# Designing an antibody Fv against a Vagococcus fluvialis oxidoreductase

The target is an SDR family oxidoreductase from Vagococcus fluvialis, possibly one domain of it: MNVLIIGSTGFIGKEVVKQLADKDINLPLLVRNKEKAKHLQKFNKSKIQLITGDLTLPNLGLSFKDKEIALSCNSIIHCGGPMDITLTKEDAKTAFLNGAKHVADLAKVIHKKME

The starting Fv, with heavy (HC) and light (LC) chains each numbered sequentially: VH: QVQLPESGPRLVKPSETLSLTCSVSGESINSIIFSWTWIRQHPGKGLEWIGNIYYSGSTNYSPSLKTRLTISIDTSKNQFYLRLNSATAADTAVYYCARLNVYGGFQILVIGIKDVWGQGTTVTVSS VL: DIVMTQSPLSLPVTPGEPASISCRSSQSVGKIAGLSLLDWYLQKPGQSPQLLIYLALLRASGVPDRFSGSGSGTYFTLKISRVEAEDVGVYYCMQSSGGLYTFGQGTKVEIK

Co-folded model of the target and the binder:
Amino acid sequence: MNVLIIGSTGFIGKEVVKQLADKDINLPLLVRNKEKAKHLQKFNKSKIQLITGDLTLPNLGLSFKDKEIALSCNSIIHCGGPMDITLTKEDAKTAFLNGAKHVADLAKVIHKKME
Amino acid sequence: QVQLPESGPRLVKPSETLSLTCSVSGESINSIIFSWTWIRQHPGKGLEWIGNIYYSGSTNYSPSLKTRLTISIDTSKNQFYLRLNSATAADTAVYYCARLNVYGGFQILVIGIKDVWGQGTTVTVSS
Amino acid sequence: DIVMTQSPLSLPVTPGEPASISCRSSQSVGKIAGLSLLDWYLQKPGQSPQLLIYLALLRASGVPDRFSGSGSGTYFTLKISRVEAEDVGVYYCMQSSGGLYTFGQGTKVEIK
């Protein structure tokens, strides 16, 4: 079982990764910066894989190889809004909804491929 | 495999408390991405949502049942519970527990993880 | 208090023919990421319900591609492009706006 995690370095996302890490699940984590996210791999080094992307971009800004990893997932968990605490409530909600749109577009491709 | 067997008394007398247990096997009930849900189905009728509980103990209750309803969770036993006070014949139904995804309320979007339902247990409220 | 109204309540079908079930809400169903918080469940005879379509549009794992969902706002549709004998049962829409869940009354699909 392969589960793509988005927002894994945020407060909610870290808890999701921690809770799933000891299950028999492969966990590709979409991150902006692999070095800042490297500490998450300690929860399960063999199951946690970092892929580089940008939630604000179409196709999550994934390279061809990283997109293939994302498309291999059966499920997606998109956690939290933007990491910028200086945003207003409305701007933070808008940023989360915009990112969720790109996640939903990817999910439609994954569900068609699973069929 | 995740399974959610329901258990509890099949016969409840009017005015007494209807109590059910859902035992979760194959995964931890302590999950941020799921809600733990009770749903019932009256004889020959459709599905009715009762309420849910999150791993944190936070609950949502159907407005029609709220005054009589308690849903609780015990993460150490991997179980969650339904208590419906002051039972009447109108509470006769098949009761399901289910694991459903959390949407929106925690800024979490969960896609592609399927629901899990118990087999259902019939409770009759009769003298 | 969102009321979900399904139509028709009873749907006799001939295998191989298309079928359509509608679900109308008393107020606009909430959204996440542009997707409506509306799910479709199937309860086959003698079984527990199972998720068929979620977020109005997406098929659950293992659901055949003859099933499709559409709609937004207050009106949603489940379509079966070619009904098979195994598709009999009661179909329910369910909305989950605001953390309160409401089922439609159900649509019983049965073979003529």

All structures and binding effects described here are computed predictions, not laboratory measurements.

## The CDR1 loops and the LC framework

The first variant is LC I32S, in CDR-L1, where Ile32 only grazes the target's Phe96. The replacement is predicted to be harmless, and the starting design remains the incumbent. Ser32 has no stable contact, while HC Ile111 picks up target Ile76 and LC Arg59 picks up target His111. The isoleucine probably contributes little in this pose.

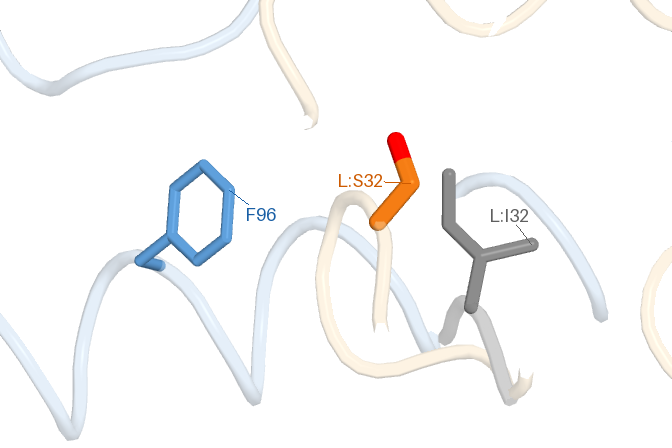
LC I32S near target Phe96, with the old side chain in gray, the new one in orange and target residues in blue. Each close-up shows one of several predicted models, with close polar atoms joined by dashes; the text counts only contacts that most of the models share.

Next comes HC I33D/LC Y54N. HC Ile33, in CDR-H1, rests against target Val16 and Ile77, and the framework residue LC Tyr54 hydrogen-bonds to target His111. The pair is predicted to be harmful and is dropped. The model cannot place the binder reliably. Aspartate would bring a charge to a nonpolar patch, and asparagine may be too short to reach the histidine, so either could be responsible.

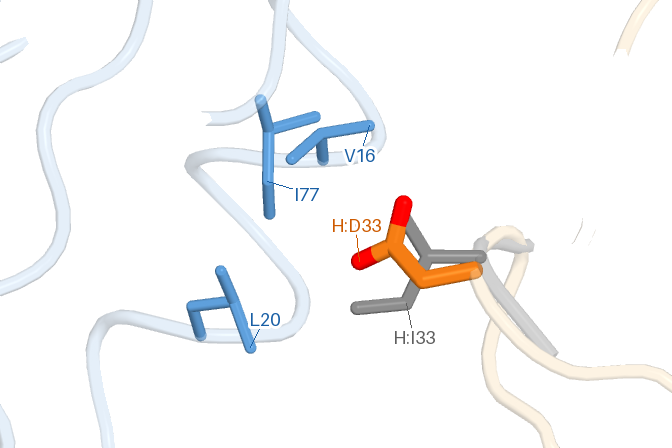
HC I33D, laid onto the earlier design's pose, with target Val16, Leu20 and Ile77.

HC I32H/L109N spans two loops. In CDR-H1, Ile32 lies against target Val16 and Gln19, with a backbone hydrogen bond to the latter. In CDR-H3, Leu109 pairs its backbone with target His78 and touches Ala100. This variant is predicted to be very harmful, and the incumbent stays. No dependable pose emerges. Both replacements make a greasy side chain more polar, plausibly at the cost of hydrophobic burial, but their effects cannot be separated.

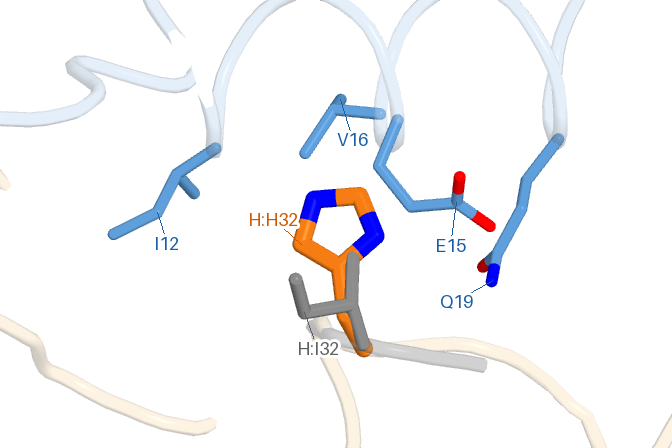
HC I32H, laid onto the earlier design's pose, with target Ile12, Glu15, Val16 and Gln19.

## CDR-L2 and the helix around Lys108

LC L58F replaces a leucine that just brushes target Lys108 and His111. The change is predicted to be helpful, and the variant becomes the incumbent. Phe58 settles against target Ala107 and Lys108. Alanine leaves room on a helix surface and lysine has a long nonpolar stem, so a broad ring probably covers this spot better than leucine does.

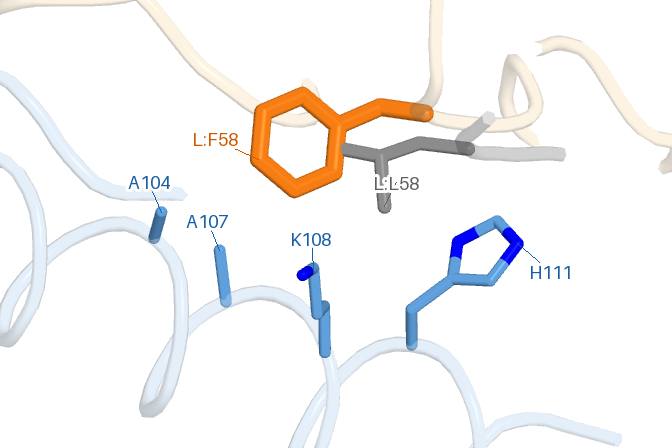
LC L58F with target Ala104, Ala107, Lys108 and His111.

## CDR-H3 along the target's strand

HC L109N/I113T alters the stretch of CDR-H3 that runs beside the target strand from Ser75 to Cys79. Leu109 makes its backbone bond to target His78, and Ile113 leans on target Ile77. Together the replacements are predicted to be severely harmful, so neither is kept. The complex has no trustworthy pose. Backbone pairing is possible with most side chains, which suggests that this stretch also needs nonpolar bulk.

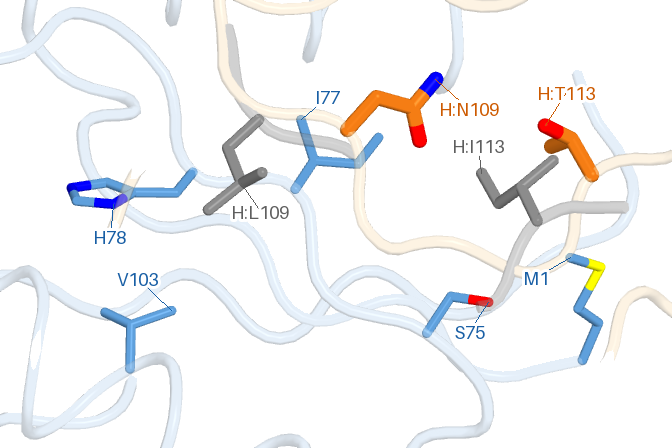
HC L109N/I113T with target Met1, Ser75, Ile77, His78 and Val103.

In HC I108P/I113L, the outgoing Ile108 touches target Ile12, and Ile113 touches target Ile77. The result is predicted to be harmful, leaving the incumbent in place. Pro108 still meets Ile12 and Leu113 reaches Ser75 as well as Ile77, but the backbone hydrogen bond between HC Gln107 and target Gly80 disappears. Proline's rigid ring may distort the neighbouring backbone, although a cost from Leu113 cannot be excluded.

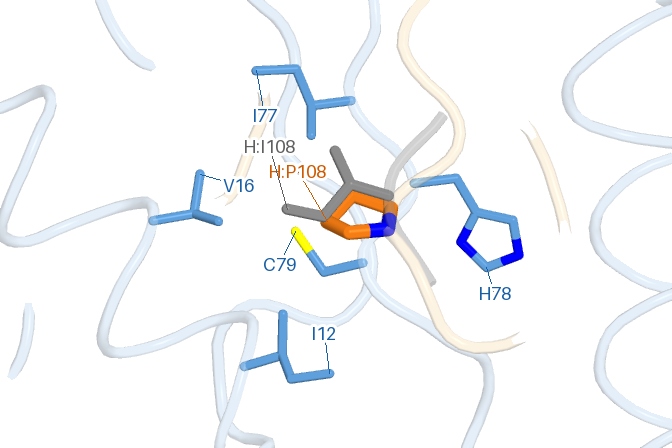
HC I108P with target Ile12, Val16, Ile77, His78 and Cys79.

## The target's C-terminal end

LC R59Q changes a CDR-L2 arginine that lies against target His111, shares a backbone hydrogen bond with it, and forms a salt bridge with target Glu115. Glutamine is predicted to be harmful here, and arginine stays. Gln59 keeps only a glancing contact with His111. Being shorter and neutral, it probably lacks both the reach and the charge that suit this site.

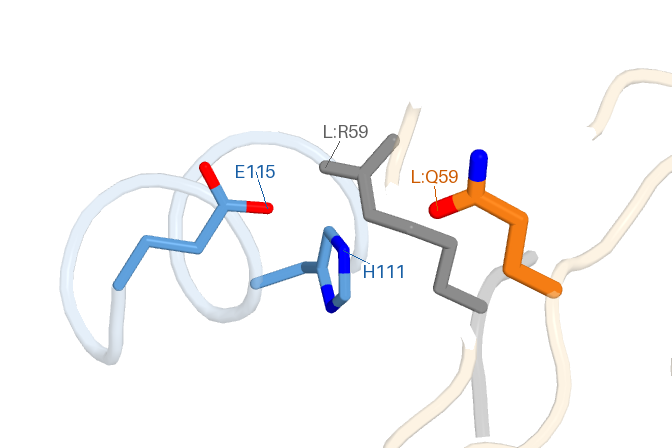
LC R59Q with target His111 and Glu115.

## HC position 109 and CDR-L1

HC L109I swaps the leucine paired with target His78 for its isomer. Even this conservative replacement is predicted to be harmful and is set aside. Ile109 retains the backbone bond and adds packing against His78, so the contacts do not explain the decline. Branching closer to the backbone may fit the available space less well.

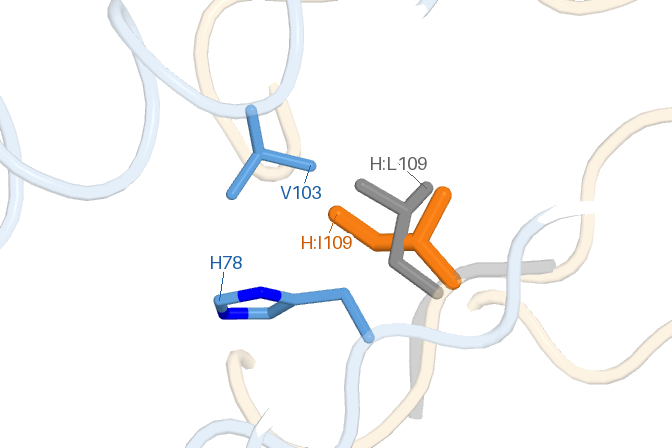
HC L109I with target His78 and Val103.

LC I32K returns to the isoleucine that skims target Phe96. Lysine is predicted to be harmful, and the incumbent holds. Like the tolerated serine, Lys32 finds no lasting partner, so lost contact is an unlikely cause. Its positive charge may be unwelcome near a helix that carries target Lys93 and Lys101.

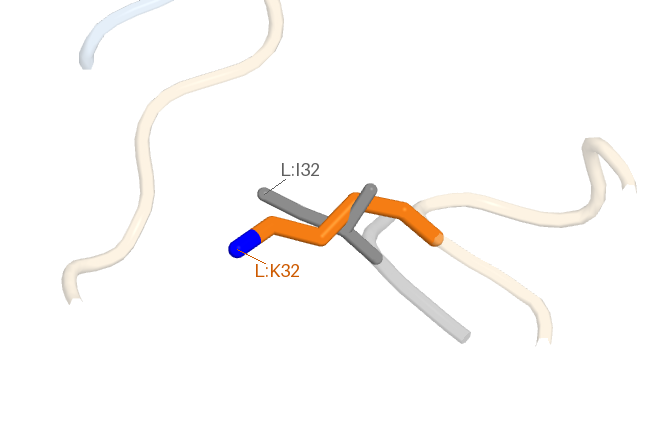
LC I32K, with no target residue close enough to be drawn.

HC L109S again changes the leucine whose backbone bonds to target His78. On its own, this replacement is predicted to be very harmful, and it is discarded. The model finds no reliable arrangement of the complex. Isoleucine preserves the pose, whereas serine and both asparagine-containing variants lose it. The likely requirement is a sizeable hydrophobic side chain, with leucine's shape fitting best among those tried.

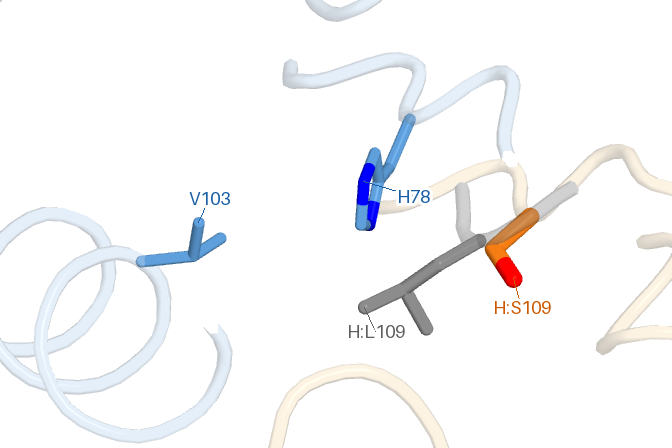
HC L109S with target His78 and Val103.

With LC G34L, a CDR-L1 glycine that has no persistent target contact acquires a side chain. The variant is predicted to be harmful and is not carried forward. Leu34 does reach target Lys101, but an added contact need not mean a better design. The loop may depend on backbone angles that glycine adopts more easily.

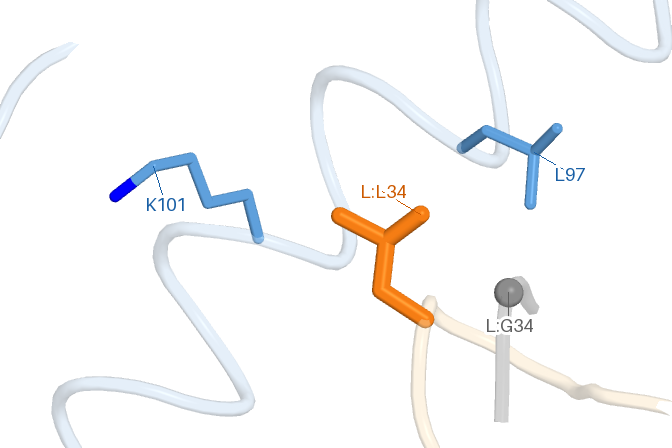
LC G34L with target Leu97 and Lys101.

## CDR-H3 and the helix around Phe96

HC F106W/LC G30A changes a residue in CDR-H3 and one in CDR-L1, neither of which holds a steady contact with the target. The combination is predicted to be helpful and takes over as the incumbent. Trp106 spreads across target Lys89, Ala92, Lys93 and Phe96, while Ala30 remains out of contact. The larger indole ring suits a surface of lysine stems, alanine and an aromatic ring. That makes it the likelier contributor, though no variant separates it from a possible effect of Ala30 on loop shape.

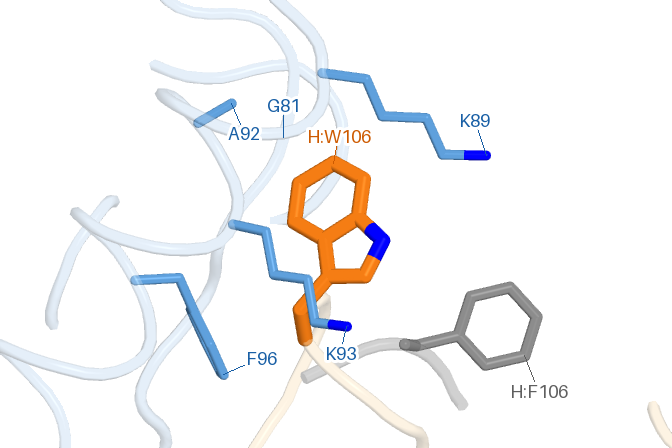
HC F106W, with the old binder laid onto the new pose, beside target Gly81, Lys89, Ala92, Lys93 and Phe96.

## Around target Ile77 and Glu115

HC I108F/V110I enlarges two CDR-H3 residues that both rest on target Ile77 in the incumbent. This pair is predicted to be harmful, so both replacements are dropped. Phe108 contacts target Ile12, Val16, Ile77 and Cys79, and Ile110 stays on Ile77. Nearby, HC Leu109 gains target Val103, while HC Trp106 loses target Ala92. The extra bulk may nudge the loop out of its preferred position, but the contacts alone give no clear answer.

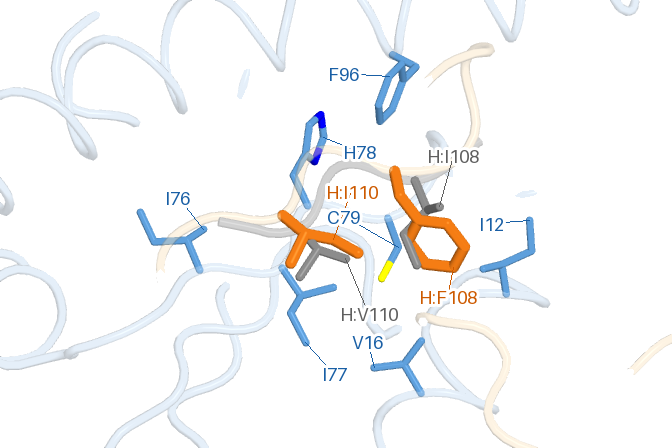
HC I108F/V110I with target Ile12, Val16, Ile76, Ile77, His78, Cys79 and Phe96.

LC R59H revisits the arginine with its backbone hydrogen bond to target His111 and salt bridge to target Glu115. Histidine is predicted to be harmful, and the incumbent is unchanged. His59 keeps the backbone bond and lies against His111, but offers Glu115 only a hydrogen bond. LC Asp65 now sits close to Glu115, bringing like charges together, and HC Trp106 loses target Phe96. As with glutamine, a shorter and mostly uncharged side chain seems a poor substitute beside this glutamate.

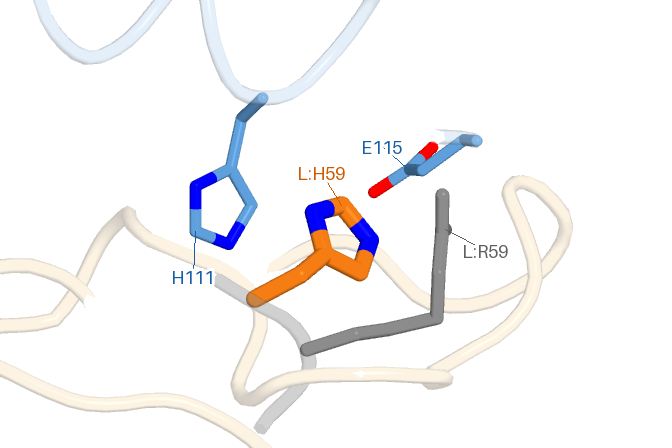
LC R59H with target His111 and Glu115.

## HC position 111, between strand and helix

In HC S31G/I111F, the outgoing Ser31 of CDR-H1 makes only faint contact with target Gln19. Ile111 pairs its backbone with target Ile76 and touches Ala107. The variant is predicted to be helpful and becomes the incumbent.

Gly31 is just as marginal a contact as serine. Phe111 keeps the backbone bond and nestles against target Ile76, Val103, Ala104 and Ala107, apparently filling a hydrophobic space between strand and helix. Elsewhere on the HC, Ile108 shifts from target Ile77 to Ile12, Ile33 loses Val16, and Ile113 loses Ile77. The ring is a plausible source of the gain, though the glycine may contribute.

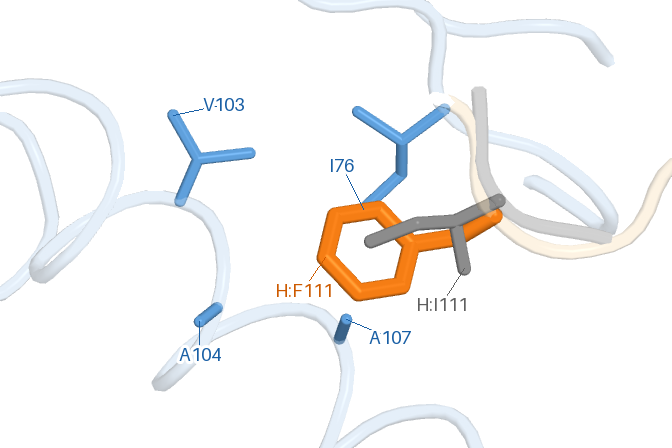
HC I111F with target Ile76, Val103, Ala104 and Ala107.

HC I108F/F111I moves the ring along the loop. Beforehand, Ile108 touches target Ile12, while Phe111 bonds to the backbone of target Ile76 and contacts Ile76, Val103, Ala104 and Ala107. The exchange is predicted to be strongly harmful and is rejected. Ile111 retains the backbone bond but packs only against Ala107. Phe108 meets Ile12 and Cys79, and HC Leu109 gains Val103. The result fits a preference for the ring at 111, although Phe108 appears in both unfavorable variants that enlarge that position and may share the blame.

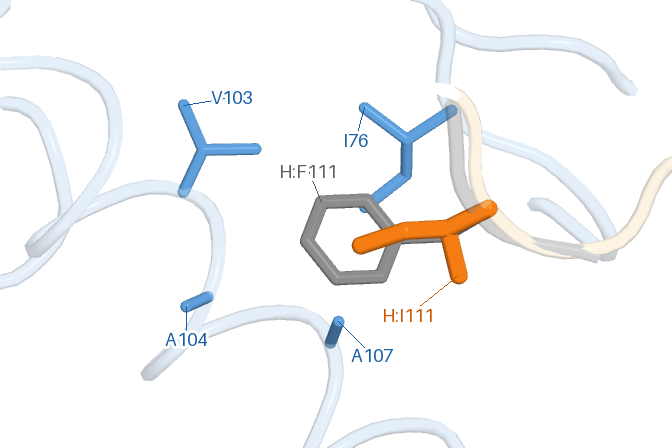
HC I108F/F111I, shown at position 111 with target Ile76, Val103, Ala104 and Ala107.

## What this target wants from a binder

The best design carries HC S31G/F106W/I111F and LC G30A/L58F. It is predicted to be a large improvement on the start, and its interface is modelled with confidence.

Its sequence is: VH: QVQLPESGPRLVKPSETLSLTCSVSGESINGIIFSWTWIRQHPGKGLEWIGNIYYSGSTNYSPSLKTRLTISIDTSKNQFYLRLNSATAADTAVYYCARLNVYGGWQILVFGIKDVWGQGTTVTVSS VL: DIVMTQSPLSLPVTPGEPASISCRSSQSVAKIAGLSLLDWYLQKPGQSPQLLIYLALFRASGVPDRFSGSGSGTYFTLKISRVEAEDVGVYYCMQSSGGLYTFGQGTKVEIK

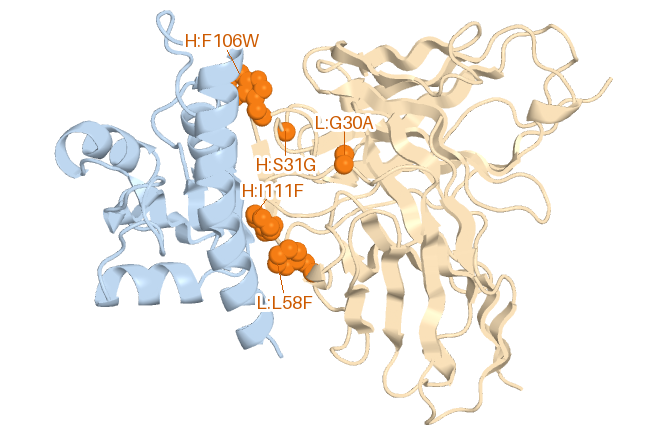
The whole final complex, with the target in pale blue, the binder in pale orange and side chains that differ from the start as orange spheres.

The predictions favor a CDR-H3 that lies along the target's strand, with backbone hydrogen bonds from HC Gln107, Leu109, Phe111 and Gly112 to target Gly80, His78, Ile76 and Ser75, respectively. Leucine is preferred at HC 109. Aliphatic side chains at HC 32, 33, 108 and 110 cover the patch around target Ile12, Val16 and Ile77.

They also favor aromatic rings against the helices: LC Phe58 on target Ala107, Lys108 and His111, HC Trp106 on Ala92, Lys93 and Phe96, and HC Phe111 between Ile76 and the helix bearing Val103, Ala104 and Ala107. Only Phe58 has support from a single replacement. LC Ala33 and Leu35 add nonpolar cover over target Ala100 and Ala104. Arginine is the best residue tried at LC 59, although the final model shows it engaging His111 without the Glu115 salt bridge.

The predictions disfavor serine or isoleucine at HC 109, lysine at LC 32, leucine at LC 34, and glutamine or histidine at LC 59. On the weaker evidence of paired replacements, they also argue against proline or phenylalanine at HC 108 and polar residues in place of the hydrophobic ones in CDR-H1 and CDR-H3.